Recognition of the Acyl-CoA Thioesterase YbgC by a Minibinder

The site considered here, on the acyl-CoA thioesterase YbgC from Rhodospirillales, posed a mixed chemical problem. An exposed β-strand offered backbone hydrogen bonds, while the neighboring helices and loops interspersed nonpolar side chains with charged ones. The 90-residue starting binder met this surface with its fourth strand, its second helix and the loop between them. All structures and binding changes below were computed with a model, not measured.

Target sequence: MIRKFELSQAGMNGGEFVHPVRVYYEDTDAAGLVYYANYLRFAERARTEMTRMLGLEQGKLGQERDLYFVVRRCHADYRAPARLDDLLEIATRITALGGASMEMAQVVRRHAIELVRLDVRLACINGAGRPVRIPEDVYHVFQGVVDASTRQG

Starting binder: MERVRRMSLEEAFERFVSDPPEPGETVIIELDDDLEVRLSRNEDGRLVLDIEILAGDSFRPDAFHRVRELLDLFQRAQDERLLNAAWKRA

This is the structural model for those sequences.
Amino acid sequence: MIRKFELSQAGMNGGEFVHPVRVYYEDTDAAGLVYYANYLRFAERARTEMTRMLGLEQGKLGQERDLYFVVRRCHADYRAPARLDDLLEIATRITALGGASMEMAQVVRRHAIELVRLDVRLACINGAGRPVRIPEDVYHVFQGVVDASTRQG
Amino acid sequence: MERVRRMSLEEAFERFVSDPPEPGETVIIELDDDLEVRLSRNEDGRLVLDIEILAGDSFRPDAFHRVRELLDLFQRAQDERLLNAAWKRA
């Protein structure tokens, strides 16, 4: 019996959201190493699942409120590669929340080994692509995550 | 000790596959007026990526996607070199 799923479930703990990703053949180069761009894709999935768990579905925000979060700035430090069949954890924390922006720190790790560190700044925009303020109800949800991180910190 | 090369997106598509960053080098790629991608390799071959979407009047919805496509091109060039180099084994 193979124990595969103890750390593979998505979950929030103390302001840190953890999203599991299995590395498949399609994610890797001929030597079995994950392509650099795929770490950015994994991180994006993690951010999406975090907001979904918080009750904020990106599709509905766009369709019903004309509200979108897009990457304005990304710093990625590729420290070590992930490989085919690895079970990764993408850990996400909100590190700052502004009127029309949000900053997140994300770590791609395999067990306790940190492979890639990302710092992401998101802008809140409308369908025309212009910055807009984060609505108070949405802001409150994200602020709750920030508050949980500070208490655990 | 930072060595910097600057190129347009068009230059990047033509040259990056054949001439990717060397250890200790930074390549700055200007995708358009409001997007700059900075790729650095430190002395041990570790990649650092900095992307800044410079705001004009509005954000391009596909800007980050284009950066990911550029990284795919960069990785393919590095794969071809790395079949003969040790950095994939570090």

Each design was made from, and compared with, the best one so far, called the parent. Residues belong to the binder unless assigned to the target.

1. In simulations of the complex, F64E was predicted to bind about as favorably as the parent. F64, on the second helix, had packed against target L40, V71 and C74. Glutamate kept only the V71 contact but formed a salt bridge with target R47, and W87 gained contacts with target Y36 and Y78. These gains may have offset the lost nonpolar packing. The parent was retained.

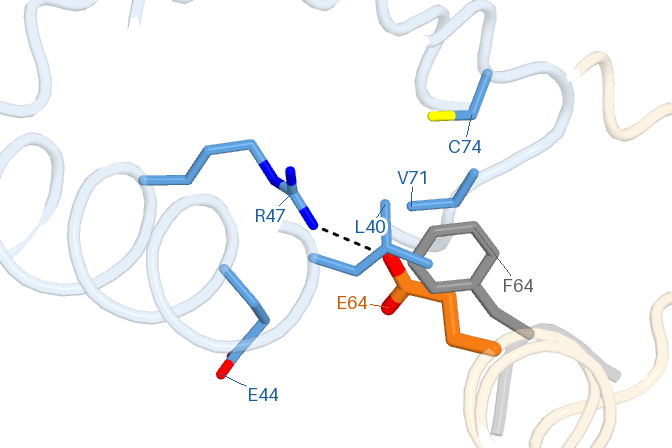
F64E near target L40, E44, R47, V71 and C74, with the old side chain in gray, the new one in orange and target residues in blue. The close-ups each come from a single predicted structure, whose polar contacts are dashed; the discussion ignores those that don't recur across predictions.

2. All told, L47F+D50E left predicted binding essentially unchanged. Both positions lie on the pairing strand. Phenylalanine kept the backbone hydrogen bond to target Y78 and the packing against target Y36, but no longer packed on Y78. E50 hydrogen-bonded to target H75, as the shorter aspartate had. Neither mutation was kept.

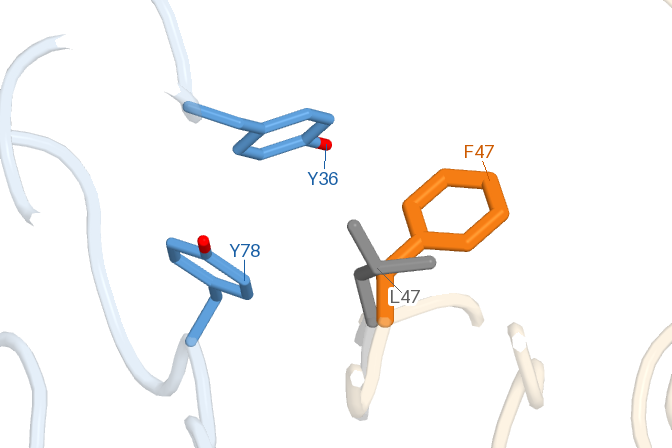
L47F beside target Y36 and Y78.

3. For L47Q+I51V, the computed change in binding was negligible. Glutamine, although polar, reproduced the contacts of leucine with target Y36 and Y78. The smaller valine stopped packing on target C74, and L49 lost touch with target Y78. Both mutated positions kept their backbone hydrogen bonds, which may explain the tolerance. The parent stood.

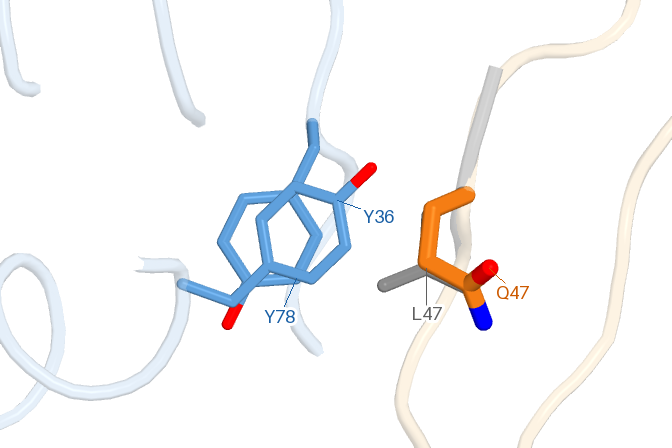
L47Q beside target Y36 and Y78.

4. With R68Y, predicted binding was better. On the second helix, R68 had formed a salt bridge with target E44 but also lay close to the like charge of target R41. Tyrosine kept the packing on target L40 and R41, extended it to A37, and hydrogen-bonded to target E44 and the L40 backbone. H65 also engaged target E44, while F64 lost its contact with target L40. A neutral ring with a hydroxyl plausibly suited this mixed patch by relieving repulsion while still serving the carboxylate. This design became the parent.

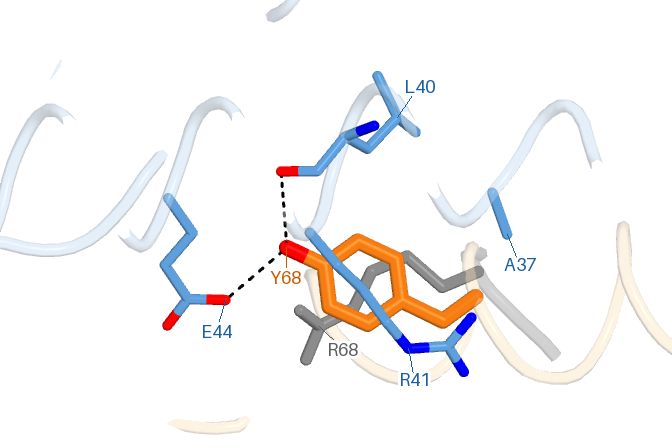
R68Y among target A37, L40, R41 and E44.

5. F64Y probably made little difference to binding, according to the model. Tyrosine still packed against target V71 but no longer against C74, and its hydroxyl found no partner on the target. The C74 contact therefore seemed dispensable here. The mutation was dropped.

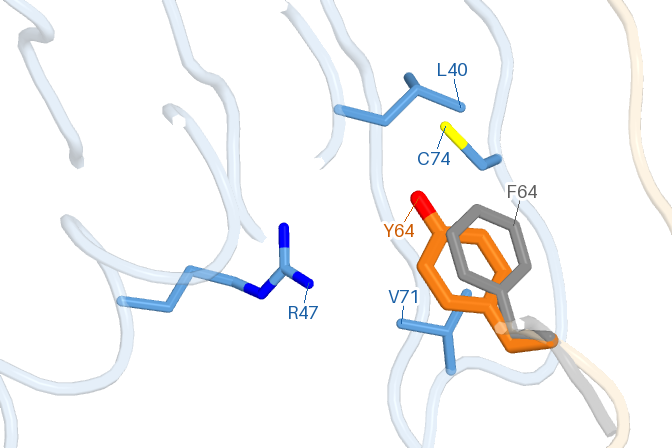
F64Y near target L40, R47, V71 and C74.

6. The F59Q+F64A variant was predicted to bind less favorably than the parent. From the loop after the pairing strand, F59 had packed against target V70, R72, I125 and P131 and made a backbone hydrogen bond with target G129. Glutamine gave up all of this and merely grazed target A128. A64 retained contact with target V71. Loss of the aromatic anchor at 59 was the likelier cause, although the two mutations were not separated. Both were discarded.

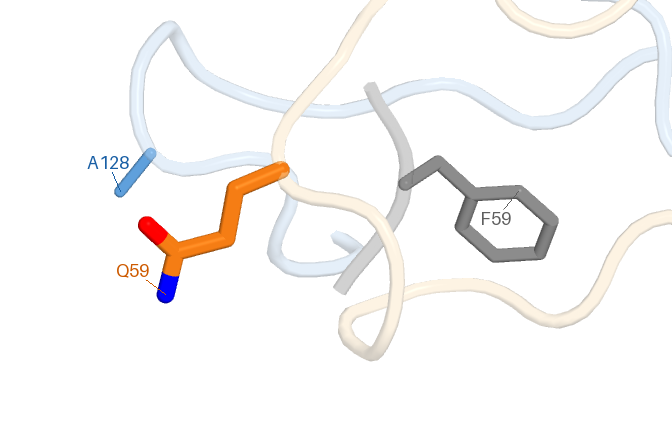
F59Q near target A128, with the old binder laid onto the new pose.

7. Overall, I51L weakened predicted binding. Like isoleucine, leucine packed on target C74 and hydrogen-bonded to its backbone. Elsewhere, L49 lost its packing on target Y78 and Q75 gained a hydrogen bond to target D29. These contacts did not explain the decline. One possibility is that β-branched residues, including the valine tolerated earlier, support the strand better. I51 stayed.

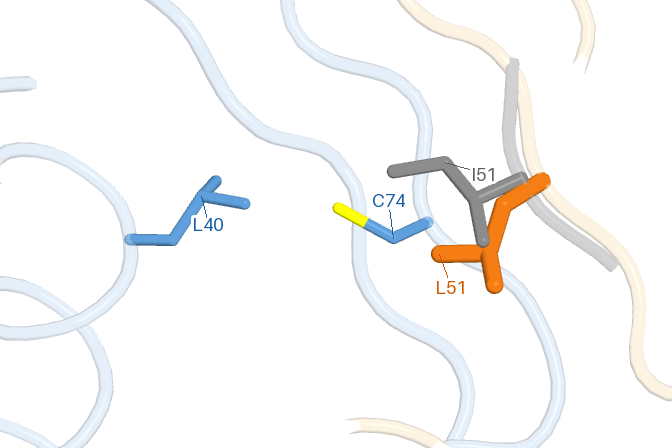
I51L beside target L40 and C74.

8. The calculation for L47M+F64M showed no appreciable change in binding. M47 kept its packing on target Y36 and its backbone bond to target Y78, but lost the packing on Y78. M64 touched target V71 but not C74, and H65 disengaged from target E44. The two flexible side chains seemed adequate substitutes, and the parent was retained.

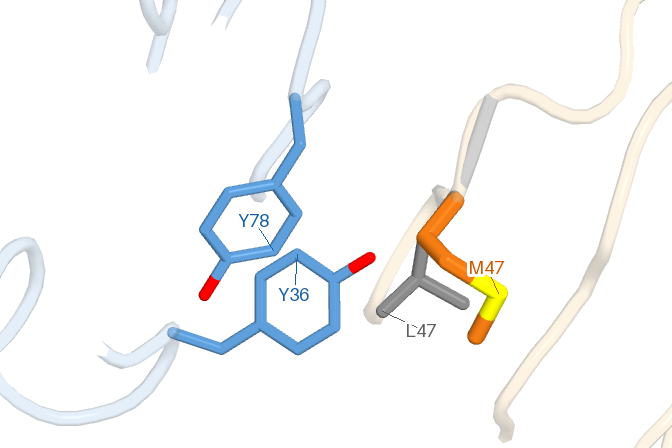
L47M beside target Y36 and Y78.

9. Under D44E+R46H, binding was predicted to improve. In the loop preceding the pairing strand, E44 preserved the salt bridge that aspartate had made with target R79. R46 had packed against that same arginine and hydrogen-bonded to its backbone. Histidine kept the packing, and instead hydrogen-bonded to and packed on target D77. L47 and L71 lost contact with target Y78 and Y36, respectively. Removing a positive charge beside target R79 may have helped, as may the longer reach of glutamate. Both mutations passed into the new parent.

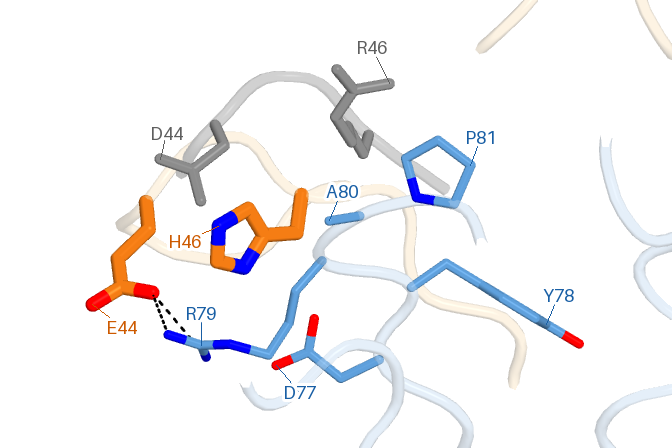
R46H and D44E beside target D77, Y78, R79, A80 and P81.

10. D57N+F59P probably impaired binding, by the model's estimate. D57 had only brushed target R130, whereas N57 made a hydrogen bond involving backbone with target R72. Proline touched target V70 but surrendered the packing of F59 on target R72, I125 and P131. It also lost the backbone bond to target G129, for which S58 supplied a substitute hydrogen bond. Proline has neither a broad ring face nor an amide hydrogen, so the result again pointed to F59 without isolating it. The parent was kept.

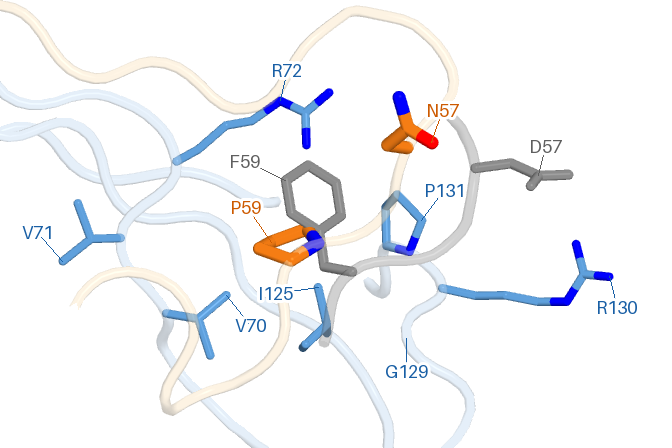
F59P and D57N near target V70, V71, R72, I125, G129, R130 and P131.

11. In the simulated complex, W87Y was predicted to bind less favorably than the parent. Neither aromatic residue, near the end of the second helix, made steady contact with the target. N42 lost a hydrogen bond to target D77, but the contacts offered no direct explanation. Tryptophan may have supported the binder's own fold, and it was retained.

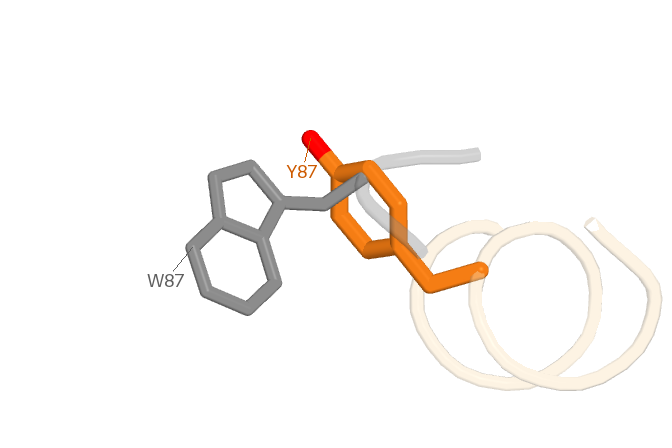
W87Y, with the old binder laid onto the new pose and no target residue close enough to be drawn.

12. Taken together, L49M+F64M strengthened predicted binding. M49 kept the backbone bond to target A76 and the packing on target Y78, and also reached target Y36. L47 regained its packing on target Y78. M64 held target V71 but not C74, and H65 stopped packing on target E44. A flexible thioether can fit well against aromatic rings, and F64M had been part of a neutral pair earlier, so L49M was the more plausible source of the gain, though it was not tested alone. Both mutations were carried forward.

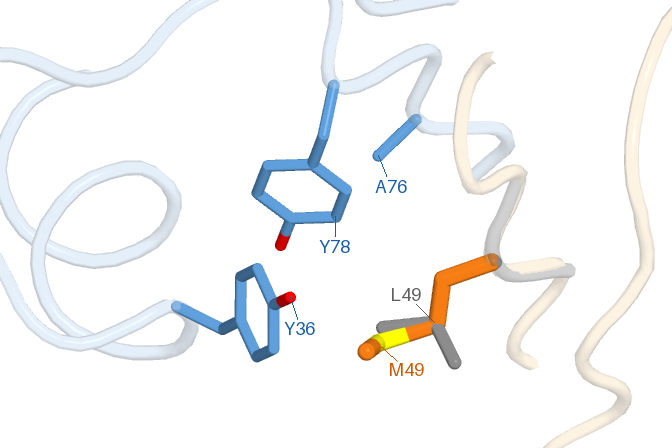
L49M beside target Y36, A76 and Y78.

13. For Q75K+N84E, computed binding fell sharply. Q75, on the second helix, had packed against target Y35 and Y36 and hydrogen-bonded to the Y36 backbone. Lysine lost both interactions with Y36, instead packing on target D29 and Y35 and making a backbone-mediated bond with Y35. The neighboring helix contacts of H65 with target E44, Y68 with target A37 and R76 with target Y35 also disappeared. Position 84 had no steady target contact before or after. The design was set aside.

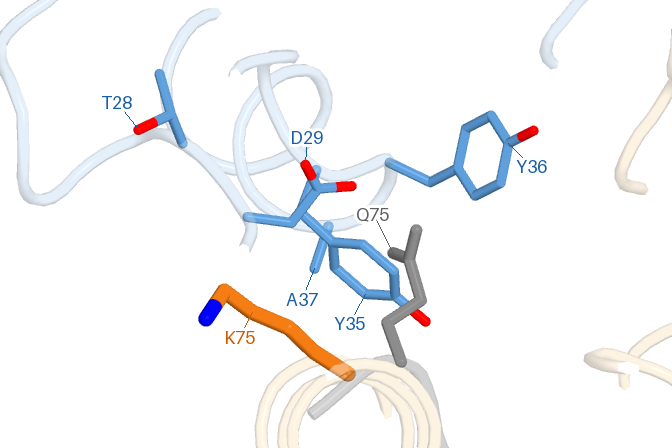
Q75K among target T28, D29, Y35, Y36 and A37.

14. With Q75K+W87Y, predicted binding was far worse. Lysine again traded target Y36 for D29, and Y87 made no steady target contact. H65 and Y68 suffered the same losses, and F16 lost contact with target Y36. W87Y had been unfavorable alone, but the size of the decline suggested a contribution from lysine. Neither mutation was kept.

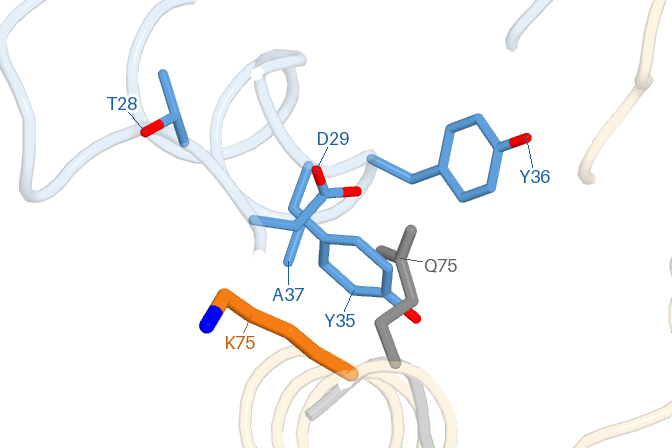
Q75K, from the double mutant with W87Y, among target T28, D29, Y35, Y36 and A37.

15. Q75K alone probably impaired binding severely, according to the calculation, showing that it sufficed for a large loss. The hydrogen bond to the target Y36 backbone vanished, along with the same F16, H65 and Y68 contacts. New hydrogen bonds from L71 to target Y35 and from Q78 to target D29 did not compensate. Lysine formed no salt bridge with target D29 despite touching it. The neutral amide, which can both donate and accept hydrogen bonds, apparently helped seat the helix. Q75 remained.

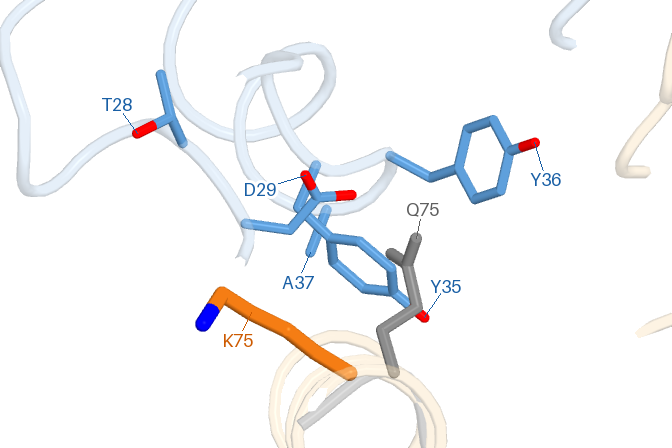
Q75K among target T28, D29, Y35, Y36 and A37.

16. In simulation, S18N was predicted to bind far less favorably than the parent. Neither residue at this loop position touched the target steadily. Nevertheless, E44 lost its salt bridge with target R79, and H65 lost its hydrogen bond to target E44. An indirect change in conformation was possible, but the contacts left the cause unresolved. S18 was kept.

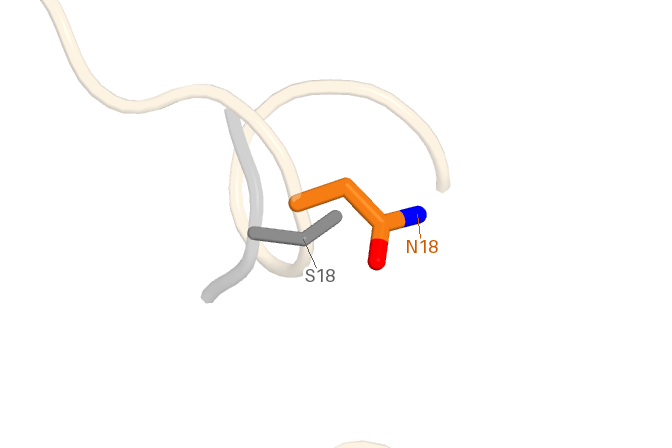
S18N, with no target residue close enough to be drawn.

The best design overall was design 12, carrying D44E+R46H+L49M+F64M+R68Y. It was predicted to bind far better than the starting binder, with a confidently modelled interface.

Final binder: MERVRRMSLEEAFERFVSDPPEPGETVIIELDDDLEVRLSRNEEGHLVMDIEILAGDSFRPDAMHRVYELLDLFQRAQDERLLNAAWKRA

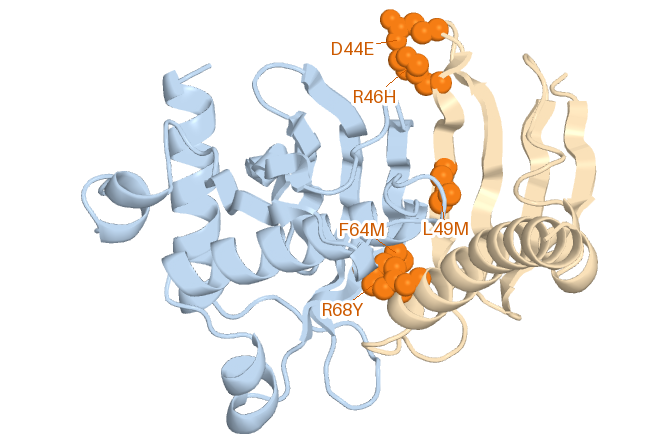
The whole final complex, with the target in pale blue, the binder in pale orange and side chains that differ from the start as orange spheres.

For this target, the predictions favored a strand pairing through positions 47, 49, 51 and 53 with target Y78, A76, C74 and R72. Along it they favored a β-branched residue at 51 and, in combination with M64, methionine at 49 against target Y36 and Y78. Glutamate at 44 and histidine at 46 together suited target D77 and R79. Beyond the strand, the preferred residues were phenylalanine at 59 against target R72, I125 and P131, tyrosine at 68 beside target R41 and E44, and glutamine at 75 against the target Y36 backbone. Positions 47 and 64 accepted varied side chains. The predictions argued against lysine at 75, leucine at 51, and mutation pairs that removed F59. They also cautioned against S18N and W87Y, even though neither position held steady contact with the target.